Student: The target is cobalt chelatase, possibly just one domain of it: MTNKVVVCNGCCCGRVEKGHSEVPVDLLKDAWYKYGLEDDVKLTISDCLGPCSMHNVSLLKTSHGHTWLGKLSENEHFEALIEWALSVSSDGDSAELPELLEAHRFVRDESNS

The starting binder is a nanobody of 123 residues: QVQLVESGGGVVQPGRSLRLSCAASGFDRHILSIGWYRQAPGKQRELVASIYIFTGGLNYADSVKGRFTISRDNSKNTMYLQMNSLKPEDTAVYYCARSHRVLLRRESDANYWGQGTQVTVSS

This is the structural model for those sequences.
């Protein structure tokens, strides 16, 4: 099972024209290349992950399940996705969520999707 | 194998400025953040300012916001702390640090330390 980081950039995510925070897609892609992460963790840019009220949203996938992250509005939040991917590369799919992202964890409500 | 060397500490009067430098040598590709901590006598080491390496994002302790500026020069592998409007409570040993973590808050978050440089602010 390939571990994955799924980053929303579409729908409500990255809508700077609506006053929402930019999603730094090129930064993430450059980090994946620079650190050689593709062998251990797949980066996927998705149009929409919803719910819109939690923009910007990302999803971490491992063999142990899904971790939903929302309100990702600062570059440090997206850098912490890189931190997680590096820890998965070193420690495997049991790597812990970076402390910075714990406050951004949410339970996905299927009624809004 | 990262080695860090601070310089620029000294004794100054309140209201004056100092600029600290941290020269780094060696390489660790997992470094995600760099920063300055300080430790006053009898107190725990506390974060002063940090830089997120990949984006250049800055973070400051509330006690130094507006007075201190962290910066770096990648061509010299050197980090700086410009300390303006110094106060007696800024008296401490200042340490540069590097970390595998994006979030620098506690002493345990840093992976590499310099030897420290003394800053004393007294009248």
């Amino acid at each position: 099972m390939t571990n994955k980081v799924v980053v929303c950039n579409g729908c409500c995510c990255g809508r700077v024209e609506k006053g929402h925070s930019e999603v730094p897609v090129d930064l993430l892609k450059d980090a994946w290349y620079k650190y050689g992460l593709e062998d251990d963790v797949k980066l996927t840019i998705s149009d929409c992950l919803g719910p819109c009220s939690m923009h910007n949203v990302s999803l971490l996938k491992t063999s142990h399940g899904h971790t939903w992250l929302g309100k990702l509005s600062e570059n440090e939040h997206f850098e912490a996705l890189i931190e997680w991917a590096l820890s998965v590369s070193s420690d495997g799919d049991s790597a812990e969520l970076p402390e910075l992202l714990e406050a951004h964890r949410f339970v996905r409500d299927e009624s809004n999707s | 194998q990262v080695q860090l060397v601070e310089s620029g500490g000294g004794v100054v009067q309140p209201g004056r400025s100092l600029r600290l430098s941290c020269a780094a040598s060696g390489f660790d590709r997992h470094i995600l953040s760099i920063g300055w901590y300080r430790q006053a006598p009898g107190k725990q080491r506390e974060l002063v300012a940090s830089i997120y390496i990949f984006t250049g994002g800055l973070n400051y302790a509330d006690s130094v916001k507006g007075r201190f500026t962290i910066s770096r020069d990648n061509s010299k592998n050197t980090m700086y702390l410009q300390m303006n409007s110094l106060k007696p409570e800024d008296t401490a040993v200042y340490y540069c640090a590097r970390s595998h973590r994006v979030l620098l808050r506690r002493e345990s978050d840093a992976n590499y330390w310099g030897q420290g440089t003394q800053v004393t602010v007294s009248s």

How does it sit on the target?

Tutor: All the structures and binding outcomes here come from computed models of the complex, with nothing measured. Residues are numbered sequentially along each chain, without an antibody scheme.

The nanobody's three binding loops meet a helical surface that mixes glutamates with hydrophobic side chains. In CDR1, His30 and Leu32 rest on target Leu86, and Leu32 also touches target Glu83. In CDR2, Tyr52 lies against target Glu76 and Glu79, Phe54 against target Leu27, Asp30 and Ala31, and Thr55 hydrogen-bonds to target Glu79. In CDR3, Arg101 and Val102 meet target Glu83, while Leu103, Arg106 and Asp109 gather around target Glu99. This design is our first reference.

Student: What does F54L, in CDR2, do?

Tutor: Predicted binding is improved. Where the phenylalanine lies against target Leu27, Asp30 and Ala31, the leucine settles against target Tyr35 and Ile82. A smaller, branched side chain probably fits that hydrophobic pair more comfortably. This candidate becomes the reference.

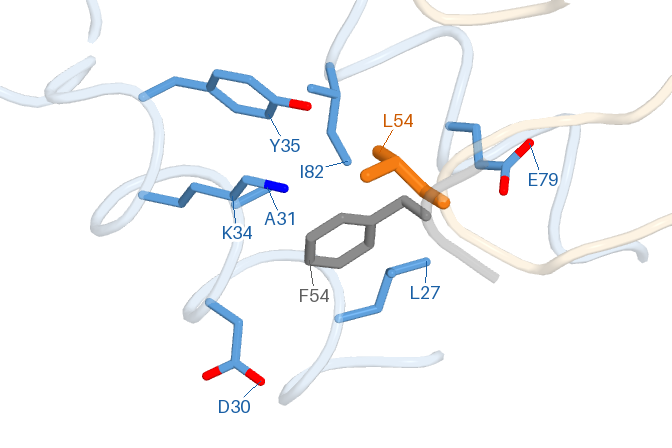
F54L is shown with the old side chain in gray, the new one in orange and target residues in blue, including Leu27, Tyr35 and Ile82. Each close-up shows one of several predicted models, with close polar atoms joined by dashes; the text follows the consensus of the predictions, so the two can differ.

Student: And R105S, in CDR3?

Tutor: It is predicted to be very damaging. In the reference, binder Arg105 forms a salt bridge with target Glu99. Serine has neither the charge nor the reach for that, which may be why the model cannot place this candidate reliably. Arg105 stays.

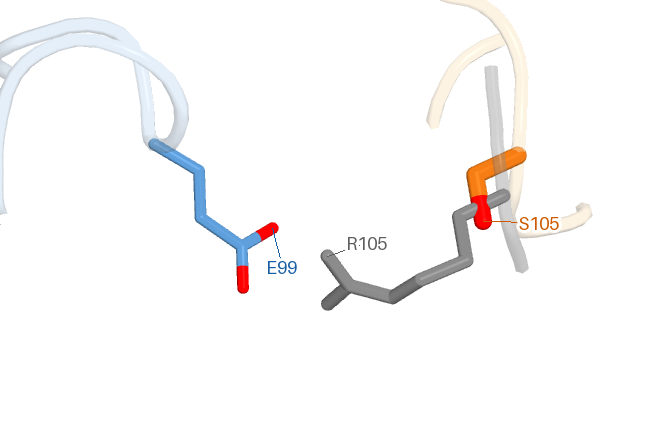
R105S is shown beside target Glu99.

Student: What about V102K in the same loop?

Tutor: By the model, that candidate is far less likely to bind. Binder Val102 rests on target Glu79 and makes a backbone hydrogen bond to target Glu83. Lysine might seem a natural partner for those acids, yet no dependable complex emerges. Perhaps the spot needs a compact side chain more than a positive charge.

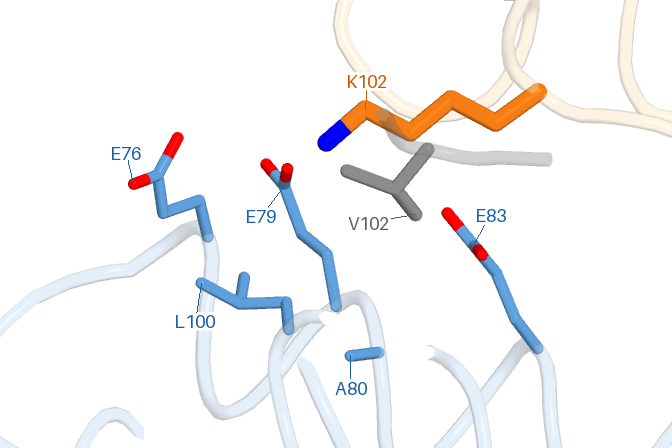
V102K is shown among target Glu76, Glu79, Ala80, Glu83 and Leu100.

Student: How does L54Y fare together with R105F?

Tutor: Predicted binding is greatly reduced. The pair replaces both the leucine that meets target Tyr35 and Ile82 and the arginine that pairs with target Glu99. The binder's placement becomes uncertain, so the new rings have no trustworthy contacts, and this candidate alone cannot divide the blame.

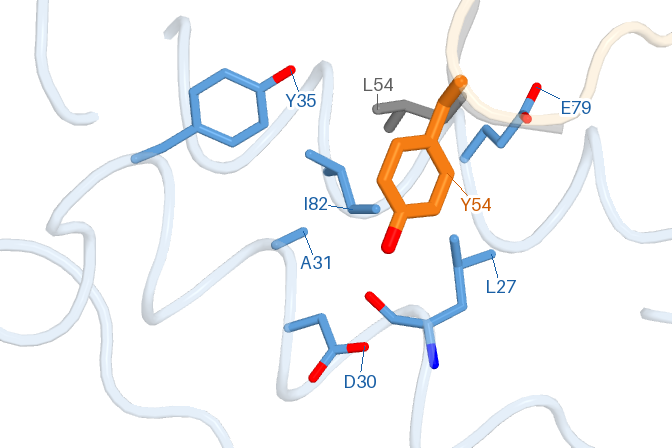
L54Y is shown near target Leu27, Tyr35 and Ile82, with the candidate laid onto the reference pose.

Student: What happens in CDR1 with H30M and L32F?

Tutor: The candidate is predicted to bind much more weakly. Binder His30 and Leu32 share target Leu86, with Leu32 also against target Glu83, and their replacements yield no convincing arrangement. Both new residues are hydrophobic, so that property alone appears insufficient here, and shape may matter too.

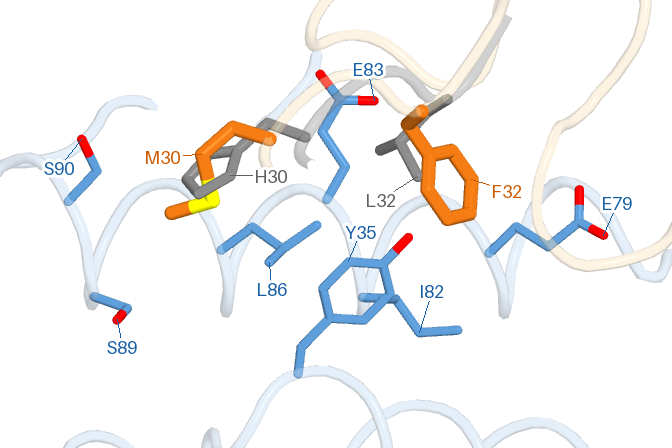
H30M and L32F are shown near target Tyr35, Glu83 and Leu86.

Student: And L54Y by itself?

Tutor: Predicted binding is reduced. The tyrosine touches target Leu27, Ala31 and Tyr35, and hydrogen-bonds to target Asp30 and the backbone of Leu27 and Ala31. However, it gives up the leucine's contact with target Ile82, and polar bonds that compete with water may not repay that loss. The drop is smaller than with R105F included, which suggests that replacing Arg105 adds harm of its own.

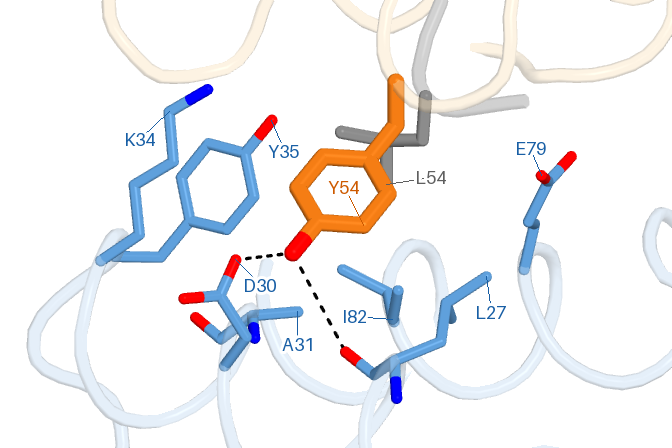
L54Y is shown with target Leu27, Asp30, Ala31, Tyr35 and Ile82.

Student: What do H100K and V102I do in CDR3?

Tutor: Together they are predicted to be strongly damaging. Binder His100 only grazes target Glu83, while Val102 makes a backbone hydrogen bond to it and leans on target Glu79. The substituted binder has no reliable position, so the contacts leave the cause unexplained.

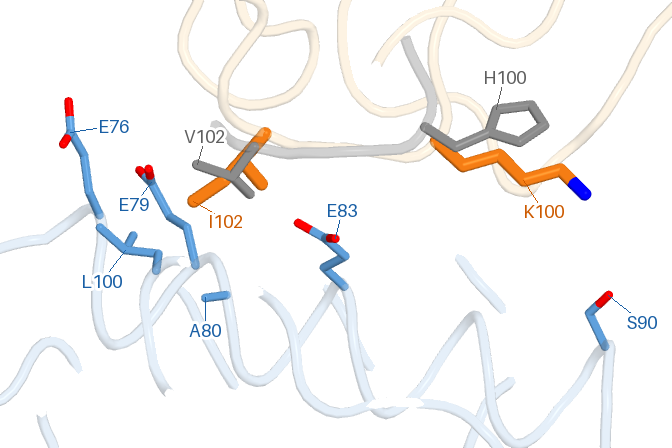
H100K and V102I are shown near target Glu79, Ala80 and Glu83.

Student: How about R29F in CDR1 with T55Y in CDR2?

Tutor: They are predicted to be tolerated, with no clear gain. Binder Arg29 hydrogen-bonds to the backbone of target Tyr35, whereas Phe29 lies against that residue. Binder Tyr55 keeps the backbone hydrogen bond to target Glu79 and reaches target Asn75, but loses the threonine's other bond to Glu79 and its packing against target Leu27 and Glu79. Gains and losses may cancel. The reference still carries only F54L.

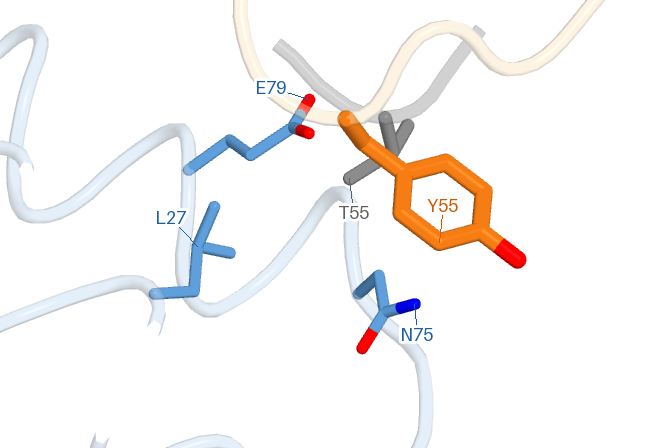
T55Y is shown with target Leu27, Asn75 and Glu79.

Student: What if the charge at position 29 is reversed, with R29D?

Tutor: That candidate is predicted to bind more tightly. The arginine's hydrogen bond to the backbone of target Tyr35 gives way to a backbone hydrogen bond from binder Asp29 to the same residue. No salt bridge appears, and so modest a rearrangement does not clearly explain the gain. R29D joins F54L in the reference.

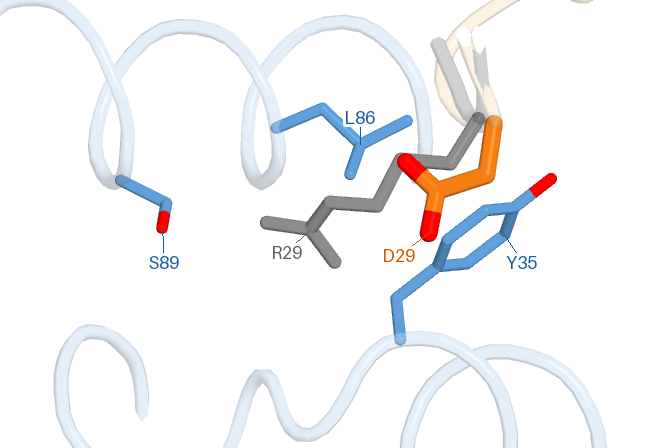
R29D is shown with target Tyr35, Leu86 and Ser89.

Student: What comes of L54A with H100T?

Tutor: Predicted binding is sharply reduced. The nanobody adopts a different pose, in which neither new residue keeps a steady hold on the target. In the reference, Leu54 sits on target Ile82 and His100 just brushes target Glu83. Alanine may be too short to reach the isoleucine, though either substitution could contribute.

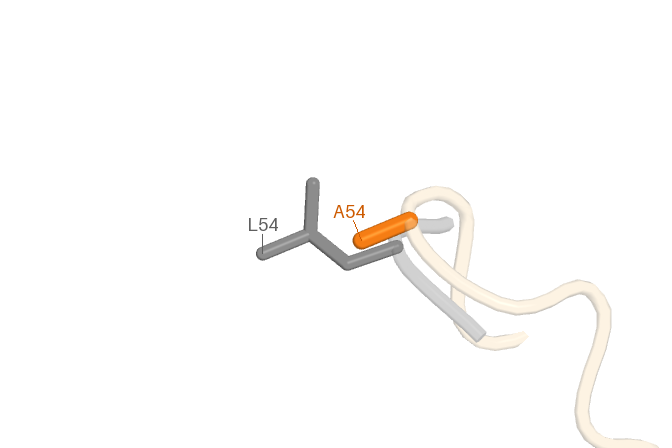
L54A is shown with the old binder laid onto the new pose and no target residue close enough to draw.

Student: And Y52R in CDR2 with D109Y in CDR3?

Tutor: Predicted binding is greatly improved. In the reference, Tyr52 simply rests on target Glu76, whereas Arg52 lies along target Glu76 and Glu79 and forms salt bridges with both. Binder Asp109 holds a negative charge close to target Glu99, whereas Tyr109 presses against that glutamate and hydrogen-bonds to it. Binder Thr55 loses its backbone hydrogen bond to Glu79, but added attraction and relieved repulsion plausibly outweigh that. Both substitutions enter the reference, and their shares of the gain cannot be separated.

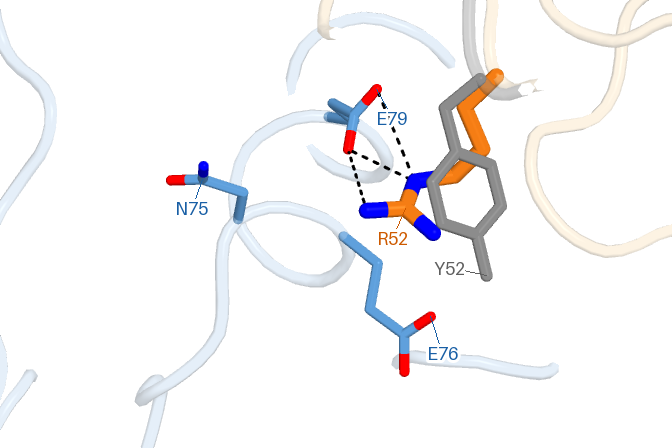
Y52R is shown with target Asn75, Glu76 and Glu79.

Student: What does G57P do in CDR2?

Tutor: It is predicted to be damaging. Neither glycine nor proline has a lasting target contact here, and binder Leu103 even gains packing against target Leu100, so contacts do not account for the loss. Proline restricts the backbone and might disfavor a loop shape that glycine allows.

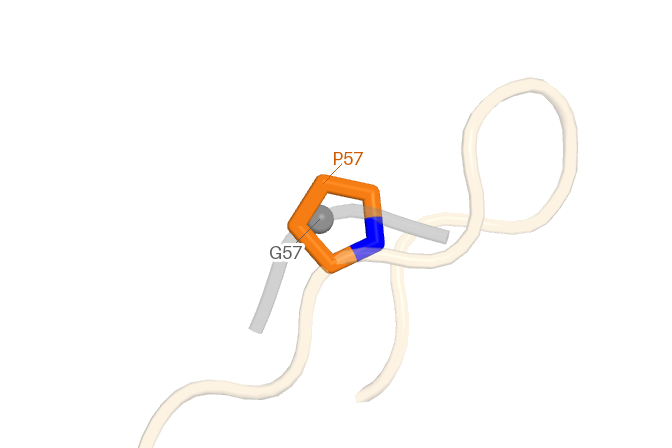
G57P is shown with no target residue near enough to draw.

Student: How do the neighboring substitutions L54F and T55F fare?

Tutor: This candidate is predicted to bind far more weakly. Binder Phe54 spreads over target Leu27, Asp30, Ala31, Lys34 and Tyr35, leaving Ile82. Binder Phe55 touches target Pro24, Leu27, Asn75, Glu79 and Ile82, with a backbone hydrogen bond to Glu79 replacing the threonine's side-chain bond. Touching more residues need not mean fitting better, and two adjacent rings may crowd the site. Leu54 and Thr55 stay.

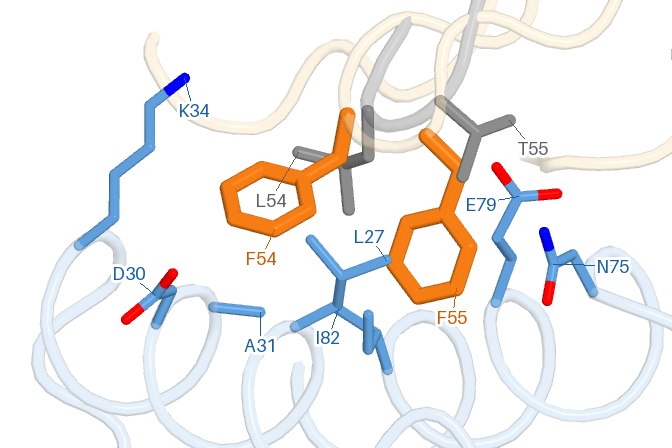
L54F and T55F are shown among target Leu27, Lys34, Asn75, Glu79 and Ile82.

Student: What about H30Y with L32A?

Tutor: The model makes binding much less likely. Binder His30 now lies against target Tyr35 and Leu86, and Leu32 against target Glu83 and Leu86. With one enlarged and the other shortened, no credible pose is found, perhaps because the fit around Leu86 is spoiled.

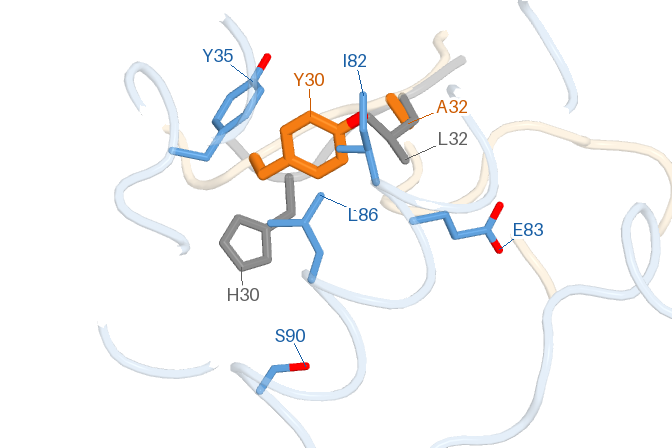
H30Y and L32A are shown near target Tyr35, Glu83 and Leu86.

Student: How do H100K and V102I behave on the present reference?

Tutor: Predicted binding is reduced, though less severely than on the earlier one. Binder Lys100 only skims target Glu83, as the histidine does. Binder Ile102 keeps the valine's contacts and adds target Glu76 and Ala80, and Leu103 gains packing with target Leu100. Meanwhile, binder Arg52 loses its packing against Glu76, and Arg106 loses its salt bridge with target Glu99. The local gains seem to come at the expense of other positions, and the pair is not kept.

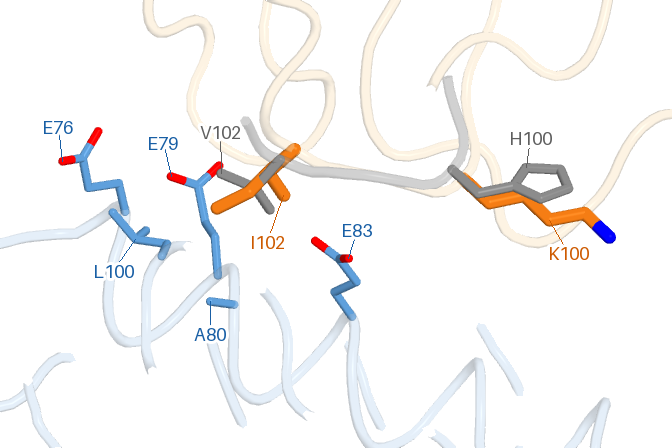
H100K and V102I are shown with target Glu76, Glu79, Ala80, Glu83 and Leu100.

Student: What is the effect of R52F with R106K?

Tutor: The pair is predicted to be highly damaging. It replaces the arginine that bridges to target Glu76 and Glu79 and one that bridges to target Glu99, and the model no longer settles on a binding mode. Phenylalanine cannot form salt bridges, while lysine keeps the charge with a shorter reach. That makes R52F the likelier cause on chemical grounds, but it is not isolated.

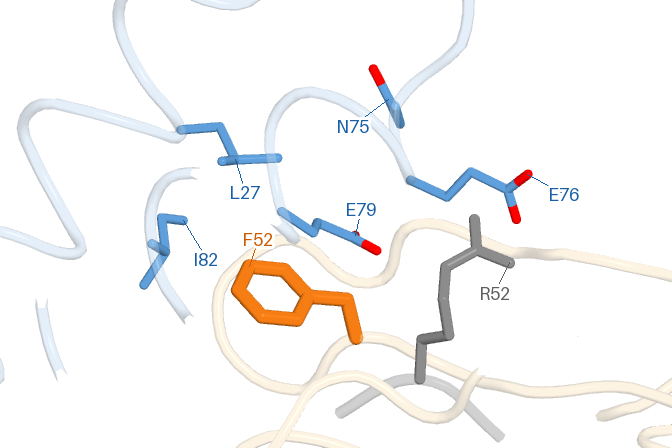
R52F is shown near target Asn75, Glu76 and Glu79.

Student: And L54D?

Tutor: By the model, this candidate is far less likely to bind. The leucine's partners are target Tyr35 and Ile82, and with aspartate the complex cannot be predicted with confidence. The two side chains are broadly similar in shape, so the likely problem is burying a charge against a hydrophobic patch.

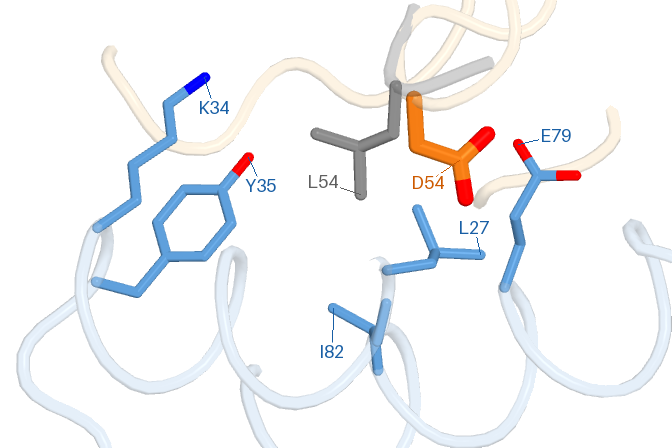
L54D is shown near target Tyr35, Glu79 and Ile82, with the candidate laid onto the reference pose.

Student: What about L103Y with Y109D, both in CDR3?

Tutor: Predicted binding is essentially unchanged. Binder Leu103 has only glancing contact with target Glu99 and Leu100, whereas Tyr103 rests against Leu100. Binder Asp109 gives up the tyrosine's hydrogen bond and packing, and again puts like charges together at Glu99. Either these effects offset each other, or position 109 matters less than position 52 in their earlier joint gain. The reference stays as it is.

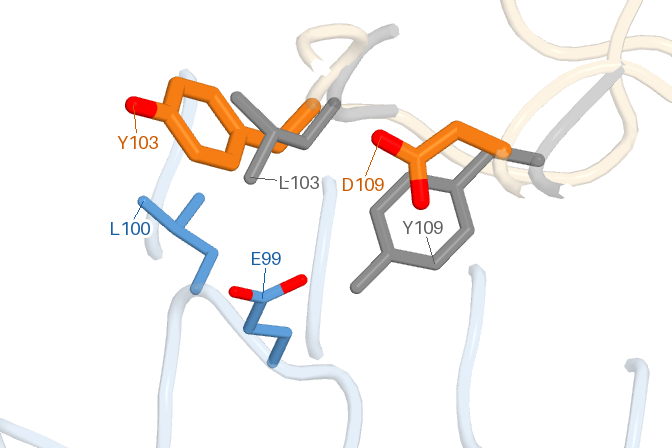
L103Y and Y109D are shown with target Glu99 and Leu100.

Student: Which design ranks highest overall?

Tutor: The one carrying R29D, Y52R, F54L and D109Y. Its modelled interface is confident, and it is predicted to bind much more tightly than the starting design.

Its sequence is: QVQLVESGGGVVQPGRSLRLSCAASGFDDHILSIGWYRQAPGKQRELVASIRILTGGLNYADSVKGRFTISRDNSKNTMYLQMNSLKPEDTAVYYCARSHRVLLRRESYANYWGQGTQVTVSS

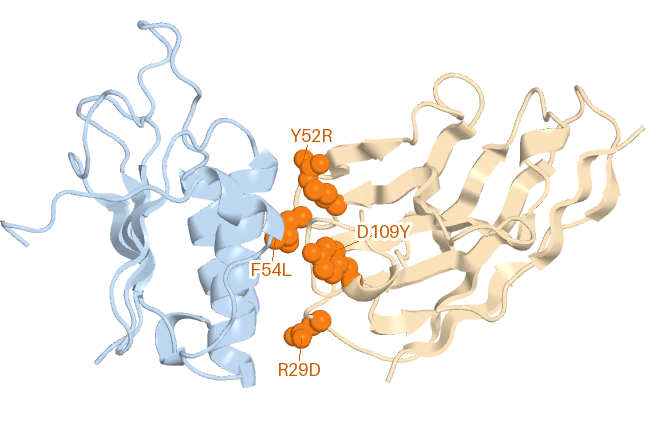
The whole final complex is shown with the target in pale blue, the binder in pale orange and the side chains that differ from the start as orange spheres.

Student: So what does this target want from a binder?

Tutor: The predictions favor well-placed arginines facing its glutamates: binder Arg52 at target Glu76 and Glu79, and binder Arg105 and Arg106 at target Glu99, where Tyr109 also offers a neutral hydrogen-bonding partner. On the hydrophobic patches they favor moderate size, with binder Leu54 against target Tyr35 and Ile82, and binder His30 and Leu32 around target Leu86. Compact Thr55 and Val102 suit the binder's approach to target Glu79 and Glu83. Aspartate is preferred to arginine at binder position 29, for unclear reasons.

They argue against a ring or a negative charge at binder position 54, proline at 57, and removing the arginines that form salt bridges. They also disfavor lysine at 102, so even on this acidic surface, positive charge is expected to help only where the side chain fits.